Scientist: The target is an ASCH domain-containing protein from Actinomycetes.

Target sequence: MLIRPTELDALVSGDIDLAFRRWDRPRLRVGTRMRTKVGLVEVTEVETVPLRSITARDAHRAGAATRADLLGRLADHPERPVFRIGLRFAGADPRIALRQDAALTEDERSTLLARLDR

Starting minibinder: SLWDIIERLFDEVPEEEFELVEKFQYEIALLIEEASSEDDFLRLVENKLDPKVAKIIKDYFNQ

The predicted pose of the binder on its target:
């Protein structure tokens, strides 16, 4: 999933924690960690929701100024379900953290890197 | 903007293409930030990304 720089900054600060997308099927799963320039962003929730269930607060949590602005972005492909995606900043990139954390064993490091190379 | 175009690409590609573009989502994001125009972005994509990913992106711009 592509995340804009301003949204990345807001994820780090905790000002946002949602995204809404029109997908034909689930494209991410809970527990997916995305590498970004600010570190890892983790998917905490993935579910389909009715468009009418999206509140103004949900729109703000997704980085939209208003509910109308968010719904405008979701107007394309109205035949596809709306996905509510929970997101959180999950700290430094594990590859960077592995270089900084000398306490990890070689086995633990290899396992983590294999999971990130998928 | 490039962000709008490529965000739509990620949402619209078939599942097989999504798995490949998602694998390079970090690198694609870096090239969007580096590019000074859409033409510059396409040049960077062709020069720096996996050829299969570059083709997916170029084909999307030609729709």

Colleague: All structures and outcomes here are computed predictions, not measurements.

Scientist: In the binder's first helix, Glu12 hydrogen-bonds to target His77. Is Glu12 to Asp better or worse?

Colleague: Predicted better, so it becomes the current lead. Asp12 trades His77 for a salt bridge with target Arg80, which the shorter acid probably meets more comfortably.

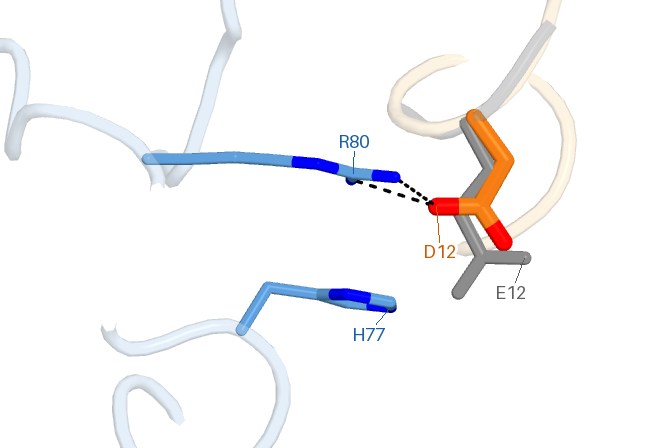
Glu12 to Asp near target His77 and Arg80, with the old side chain gray, the new orange and target residues blue. In every panel, a dashed line is a polar contact in that particular model; some don't hold up in repeat predictions, and the text doesn't count them.

Scientist: What should I expect from Asp12 to Glu, undoing that, with Tyr26 to Trp? Tyr26, in the second helix, lies against target Arg35, Thr36 and Lys37.

Colleague: Much weaker predicted binding. Glu12 reaches His77 and Arg80, but Trp26 loses Arg35 and the binder shifts. The larger ring may fit poorly, though it isn't tested alone.

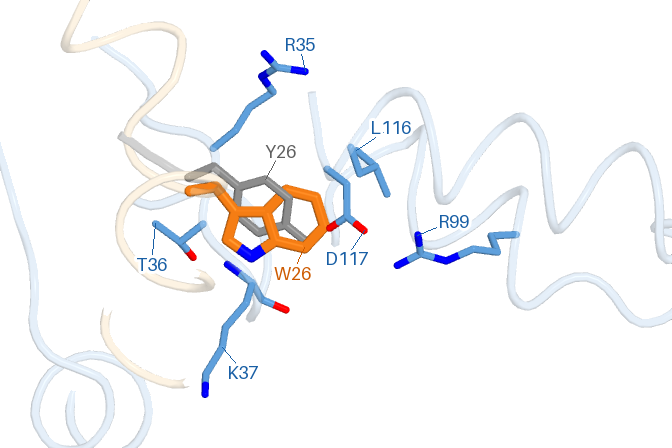
Tyr26 to Trp near target Arg35, Thr36 and Lys37.

Scientist: Asp11 touches target Trp23, Arg27 and Arg80; Glu22 hydrogen-bonds to target Met1's backbone. How favourable is binding after Asp11 to Tyr and Glu22 to Trp?

Colleague: Predicted favourability falls sharply, and no reliable binding arrangement emerges. Either bulky ring could be responsible.

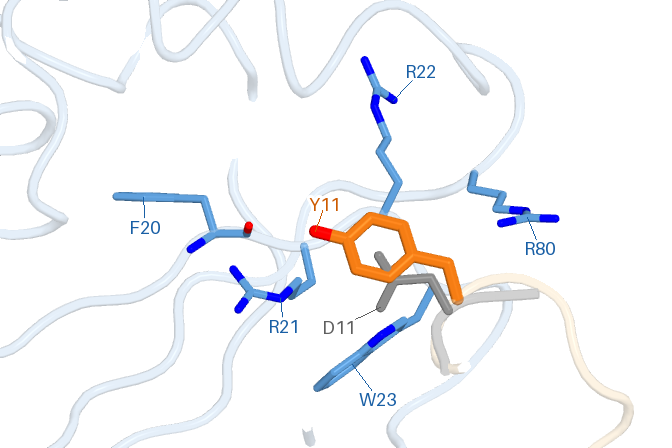
Asp11 to Tyr, overlaid on the earlier pose, near target Trp23 and Arg80.

Scientist: Does Asp11 to His alone, at that Trp23 contact, damage the interface?

Colleague: Yes, predicted binding suffers badly. His11 leaves Trp23 and Arg27 and rests against target Arg21. A ring may be too large here.

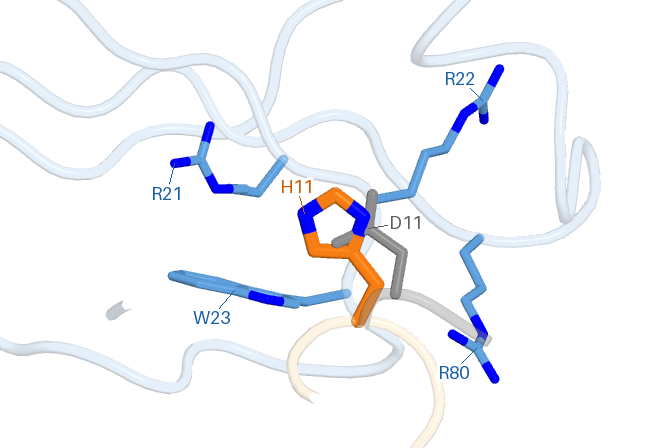
Asp11 to His near target Arg21, Trp23 and Arg80.

Scientist: The backbone of loop residue Val13 hydrogen-bonds to target Arg27. How does Val13 to Ile affect recognition?

Colleague: Modelled recognition suffers. That bond survives, but binder Phe10 loses target Met1 and binder Ile32 loses target Leu2. Extra bulk may nudge the helices.

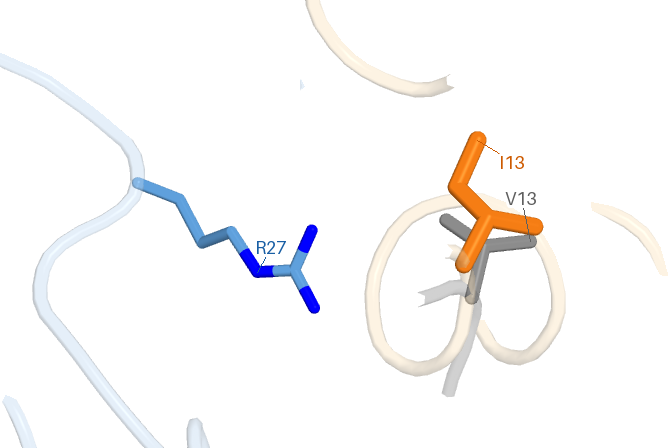
Val13 to Ile beside target Arg27.

Scientist: Glu33 touches target Pro5 and forms a salt bridge with target Lys37. Where does Glu33 to Leu rank?

Colleague: Far below the current lead, with no trustworthy predicted placement. Leucine cannot pair with lysine's charge, which suggests the bridge matters.

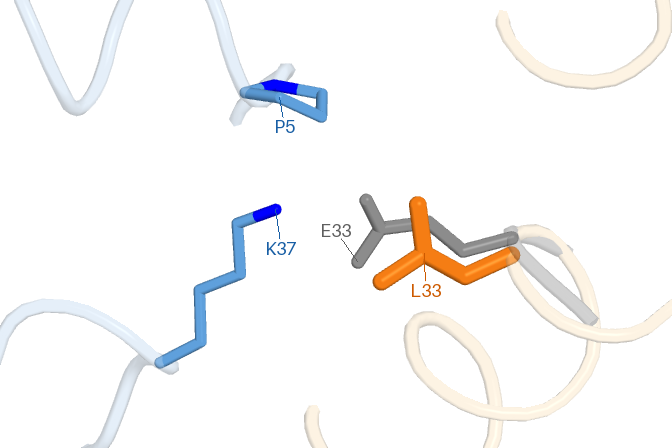
Glu33 to Leu, overlaid on the earlier pose, near target Pro5 and Lys37.

Scientist: Glu7 forms salt bridges with target Arg4 and Arg21, while Phe10 contacts target Met1, Leu2 and Arg27. Is Glu7 to Ala with Phe10 to Ile better or worse?

Colleague: Predicted far worse. Ala7 only grazes Leu2, and Ile10 keeps Leu2 alone. Charge pairing and aromatic packing vanish together, so their shares are unclear.

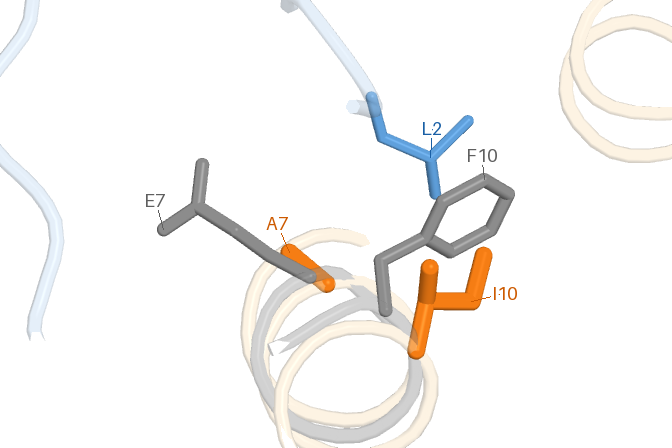
Glu7 to Ala and Phe10 to Ile near target Leu2, with the old binder overlaid on the new pose.

Scientist: Trp3 covers target Leu2, Arg4 and Pro5. What is the expected effect of Trp3 to Phe?

Colleague: Essentially none, and Trp3 stays. Phe3 keeps Leu2 and Arg4, exchanging Pro5 for target Ile3. Either aromatic ring seems adequate.

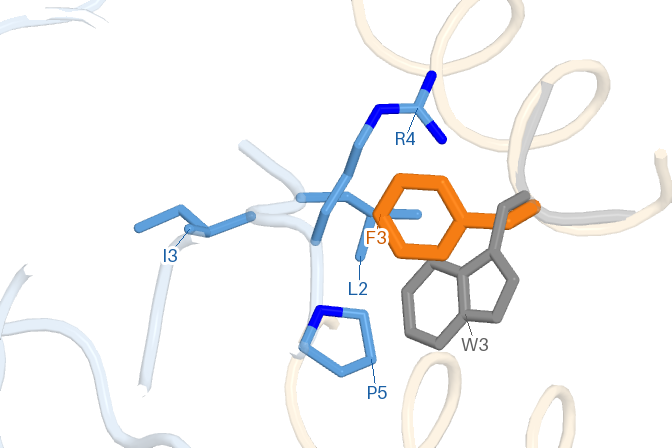
Trp3 to Phe near target Leu2, Ile3, Arg4 and Pro5, with the old binder overlaid on the new pose.

Scientist: Phe18, in the second helix, rests on target Arg27. What does Phe18 to Leu do to the favourability of binding?

Colleague: It drops steeply in the prediction, leaving the binder's position uncertain. Arginine's flat, charged end can engage a ring or polar group, and leucine offers neither.

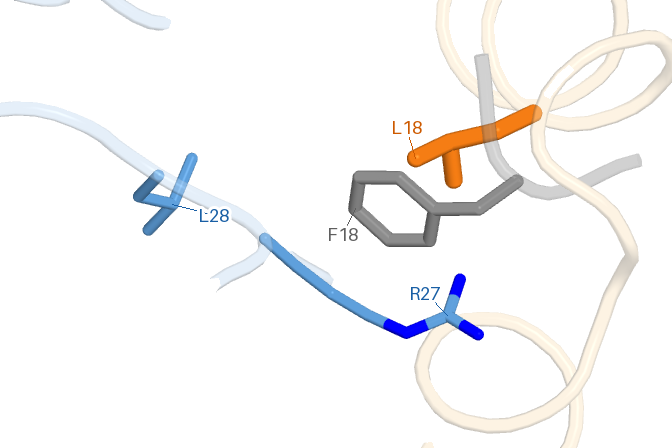
Phe18 to Leu near target Arg27 and Leu28.

Scientist: Does Asp11 to Tyr with Phe18 to Asp, changing those Trp23 and Arg27 contacts, harm the interface?

Colleague: Yes, severely in the model, which finds no convincing complex. Tyr11 is suspect, given the histidine result, so Asp18 cannot be judged separately.

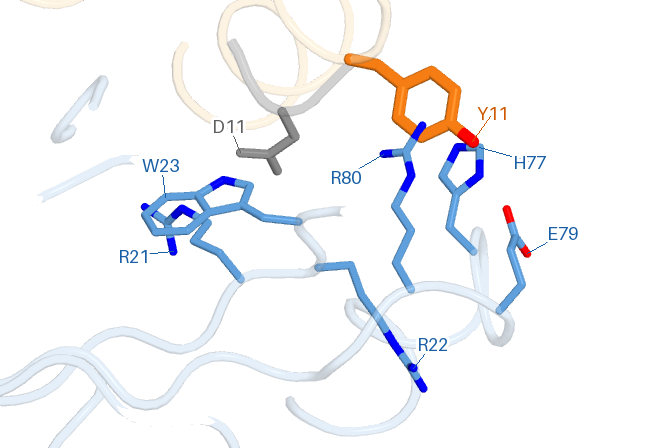
Asp11 to Tyr, overlaid on the earlier pose, near target Arg21, Trp23 and Arg80.

Scientist: How is recognition affected by Val13 to Tyr, beside target Arg27, with Tyr26 to Ala, on the target's Arg35 to Lys37 stretch?

Colleague: Predicted recognition suffers greatly. Tyr13 keeps its backbone bond, but Ala26 touches only Thr36, and binder Gln25 loses its bond to Arg35's backbone. Lost packing is a plausible cause, though Tyr13 may contribute.

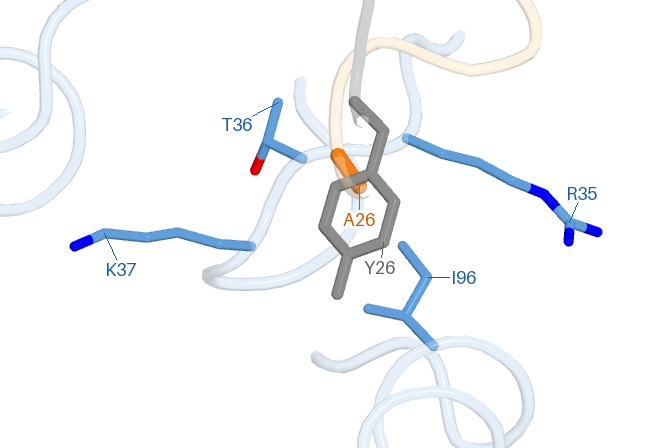
Tyr26 to Ala near target Arg35, Thr36 and Lys37.

Scientist: Asp12 pairs with target Arg80. How does Asp12 to Tyr rank?

Colleague: Far below the current lead in predicted binding. Tyr12 leans on His77 and Arg80, but that apparently cannot replace the salt bridge.

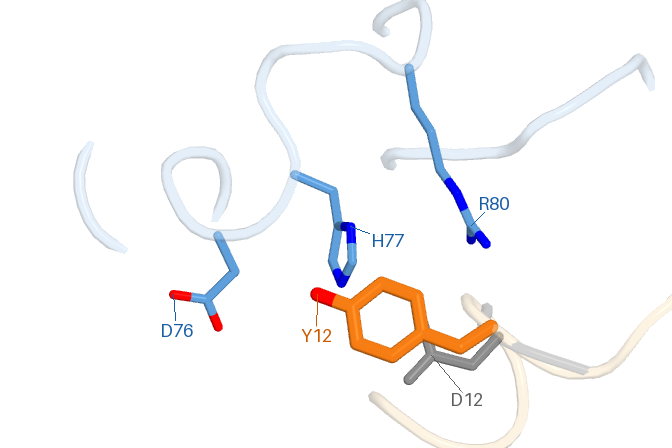
Asp12 to Tyr near target His77 and Arg80.

Scientist: Is Phe18 to Gln, where the ring meets target Arg27, better or worse?

Colleague: Predicted better, and it becomes the current lead. Gln18 still lies against Arg27 and hydrogen-bonds to it and to target Arg25. The backbones of binder Val13 and Pro14 also bond to Arg25. The amide probably supplies the polar partners that leucine couldn't.

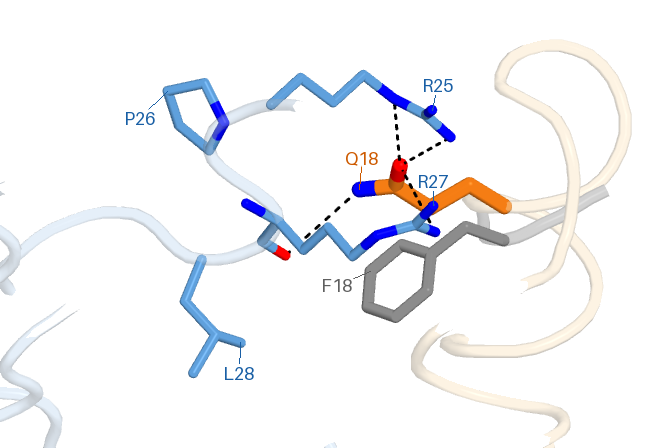
Phe18 to Gln near target Arg25, Pro26 and Arg27.

Scientist: Ile6 touches target Leu2, and Asp11 bonds to target Trp23 and Arg27. What should Ile6 to Met with Asp11 to Ala do?

Colleague: Binding is expected to improve, and this candidate becomes the current lead. Met6 only brushes Leu2; Ala11 gives up Trp23 but keeps its backbone bond to Arg27. Binder Glu7 settles against target Arg21, and Gln18's bond to the target backbone moves from Arg27 to Pro26. A small residue at 11 may ease the fit, but neither substitution can be credited alone.

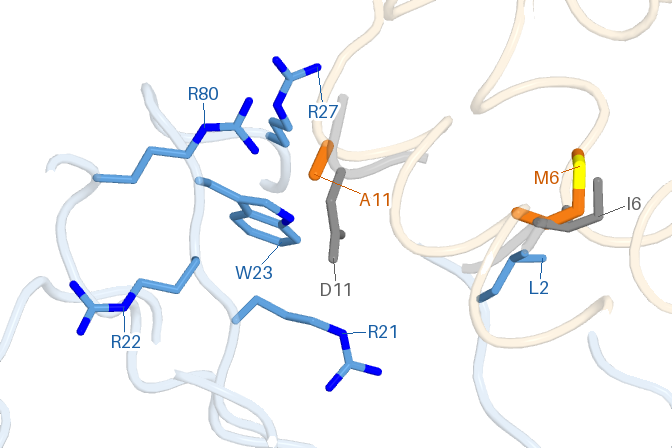
Asp11 to Ala and Ile6 to Met near target Leu2, Trp23 and Arg27.

Scientist: Tyr26 now contacts target Arg35 and Thr36. How favourable is binding after Tyr26 to Ile?

Colleague: Much less so, by prediction. Ile26 touches both, plus target Ala102, but the binder docks differently. A branched side chain may not reproduce the ring's fit.

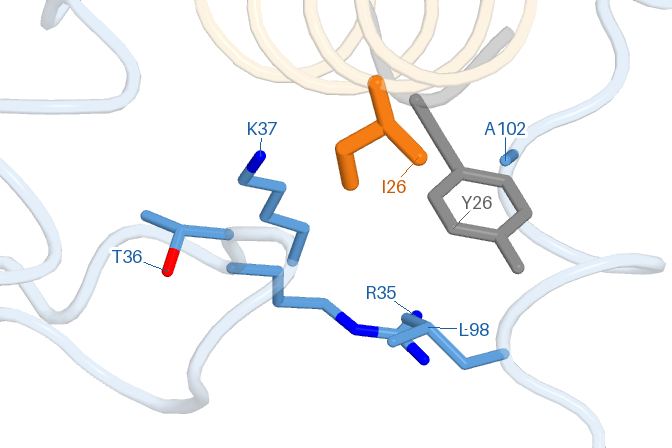
Tyr26 to Ile near target Arg35, Thr36 and Ala102, with the old binder overlaid on the new pose.

Scientist: Does Tyr26 to Asp, at those same contacts, damage the interface?

Colleague: Yes, modelled binding suffers heavily. Asp26 scarcely reaches target Lys37, the binder shifts, and Phe10 loses its backbone bond to Arg27. Nearby positive charge apparently doesn't compensate for the missing ring.

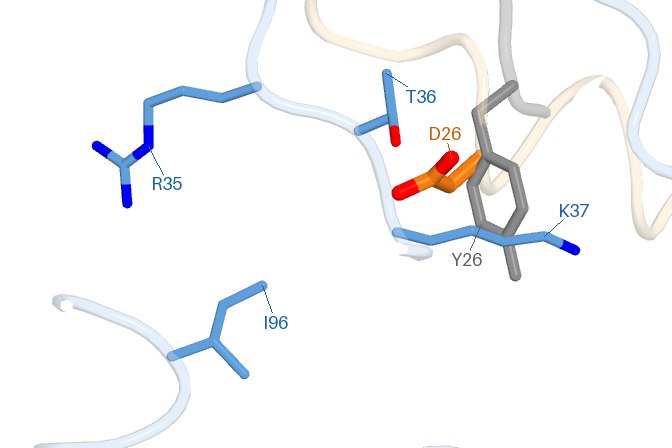
Tyr26 to Asp near target Arg35, Thr36 and Lys37.

Scientist: Which design is best overall?

Colleague: The one carrying Ile6 to Met, Asp11 to Ala, Glu12 to Asp and Phe18 to Gln. It is predicted to bind far better than the start, with a confidently modelled interface.

Final sequence: SLWDIMERLFADVPEEEQELVEKFQYEIALLIEEASSEDDFLRLVENKLDPKVAKIIKDYFNQ

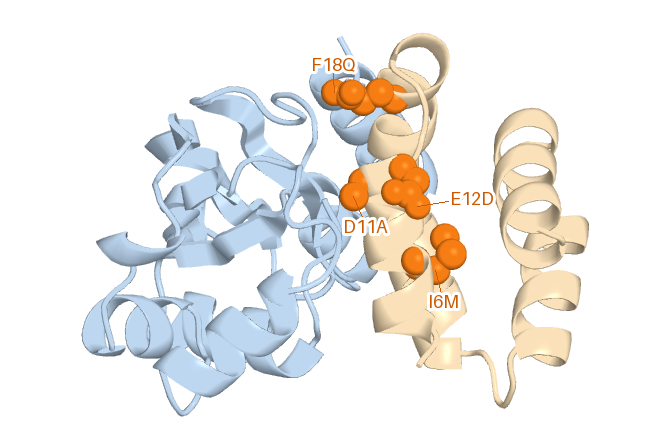
The final complex, with the target pale blue, the binder pale orange and side chains changed from the start as orange spheres.

Scientist: What does this target want from a binder?

Colleague: The predictions favor acids facing its positive charges: Asp12 for target Arg80, Glu33 for Lys37, and probably Asp4 and Glu7 for Arg4, with Glu7 also reaching Arg21. They favor Trp or Phe at binder position 3, and probably Phe10, over target Leu2. Tyr26 suits target Arg35 and Thr36, where every replacement tried fared much worse. Gln18 and the binder's loop backbone supply hydrogen bonds around target Arg25 to Arg27.

The predictions argue against rings at binder position 11, anything larger than valine at 13, tyrosine at 12, and leucine at 18 or 33.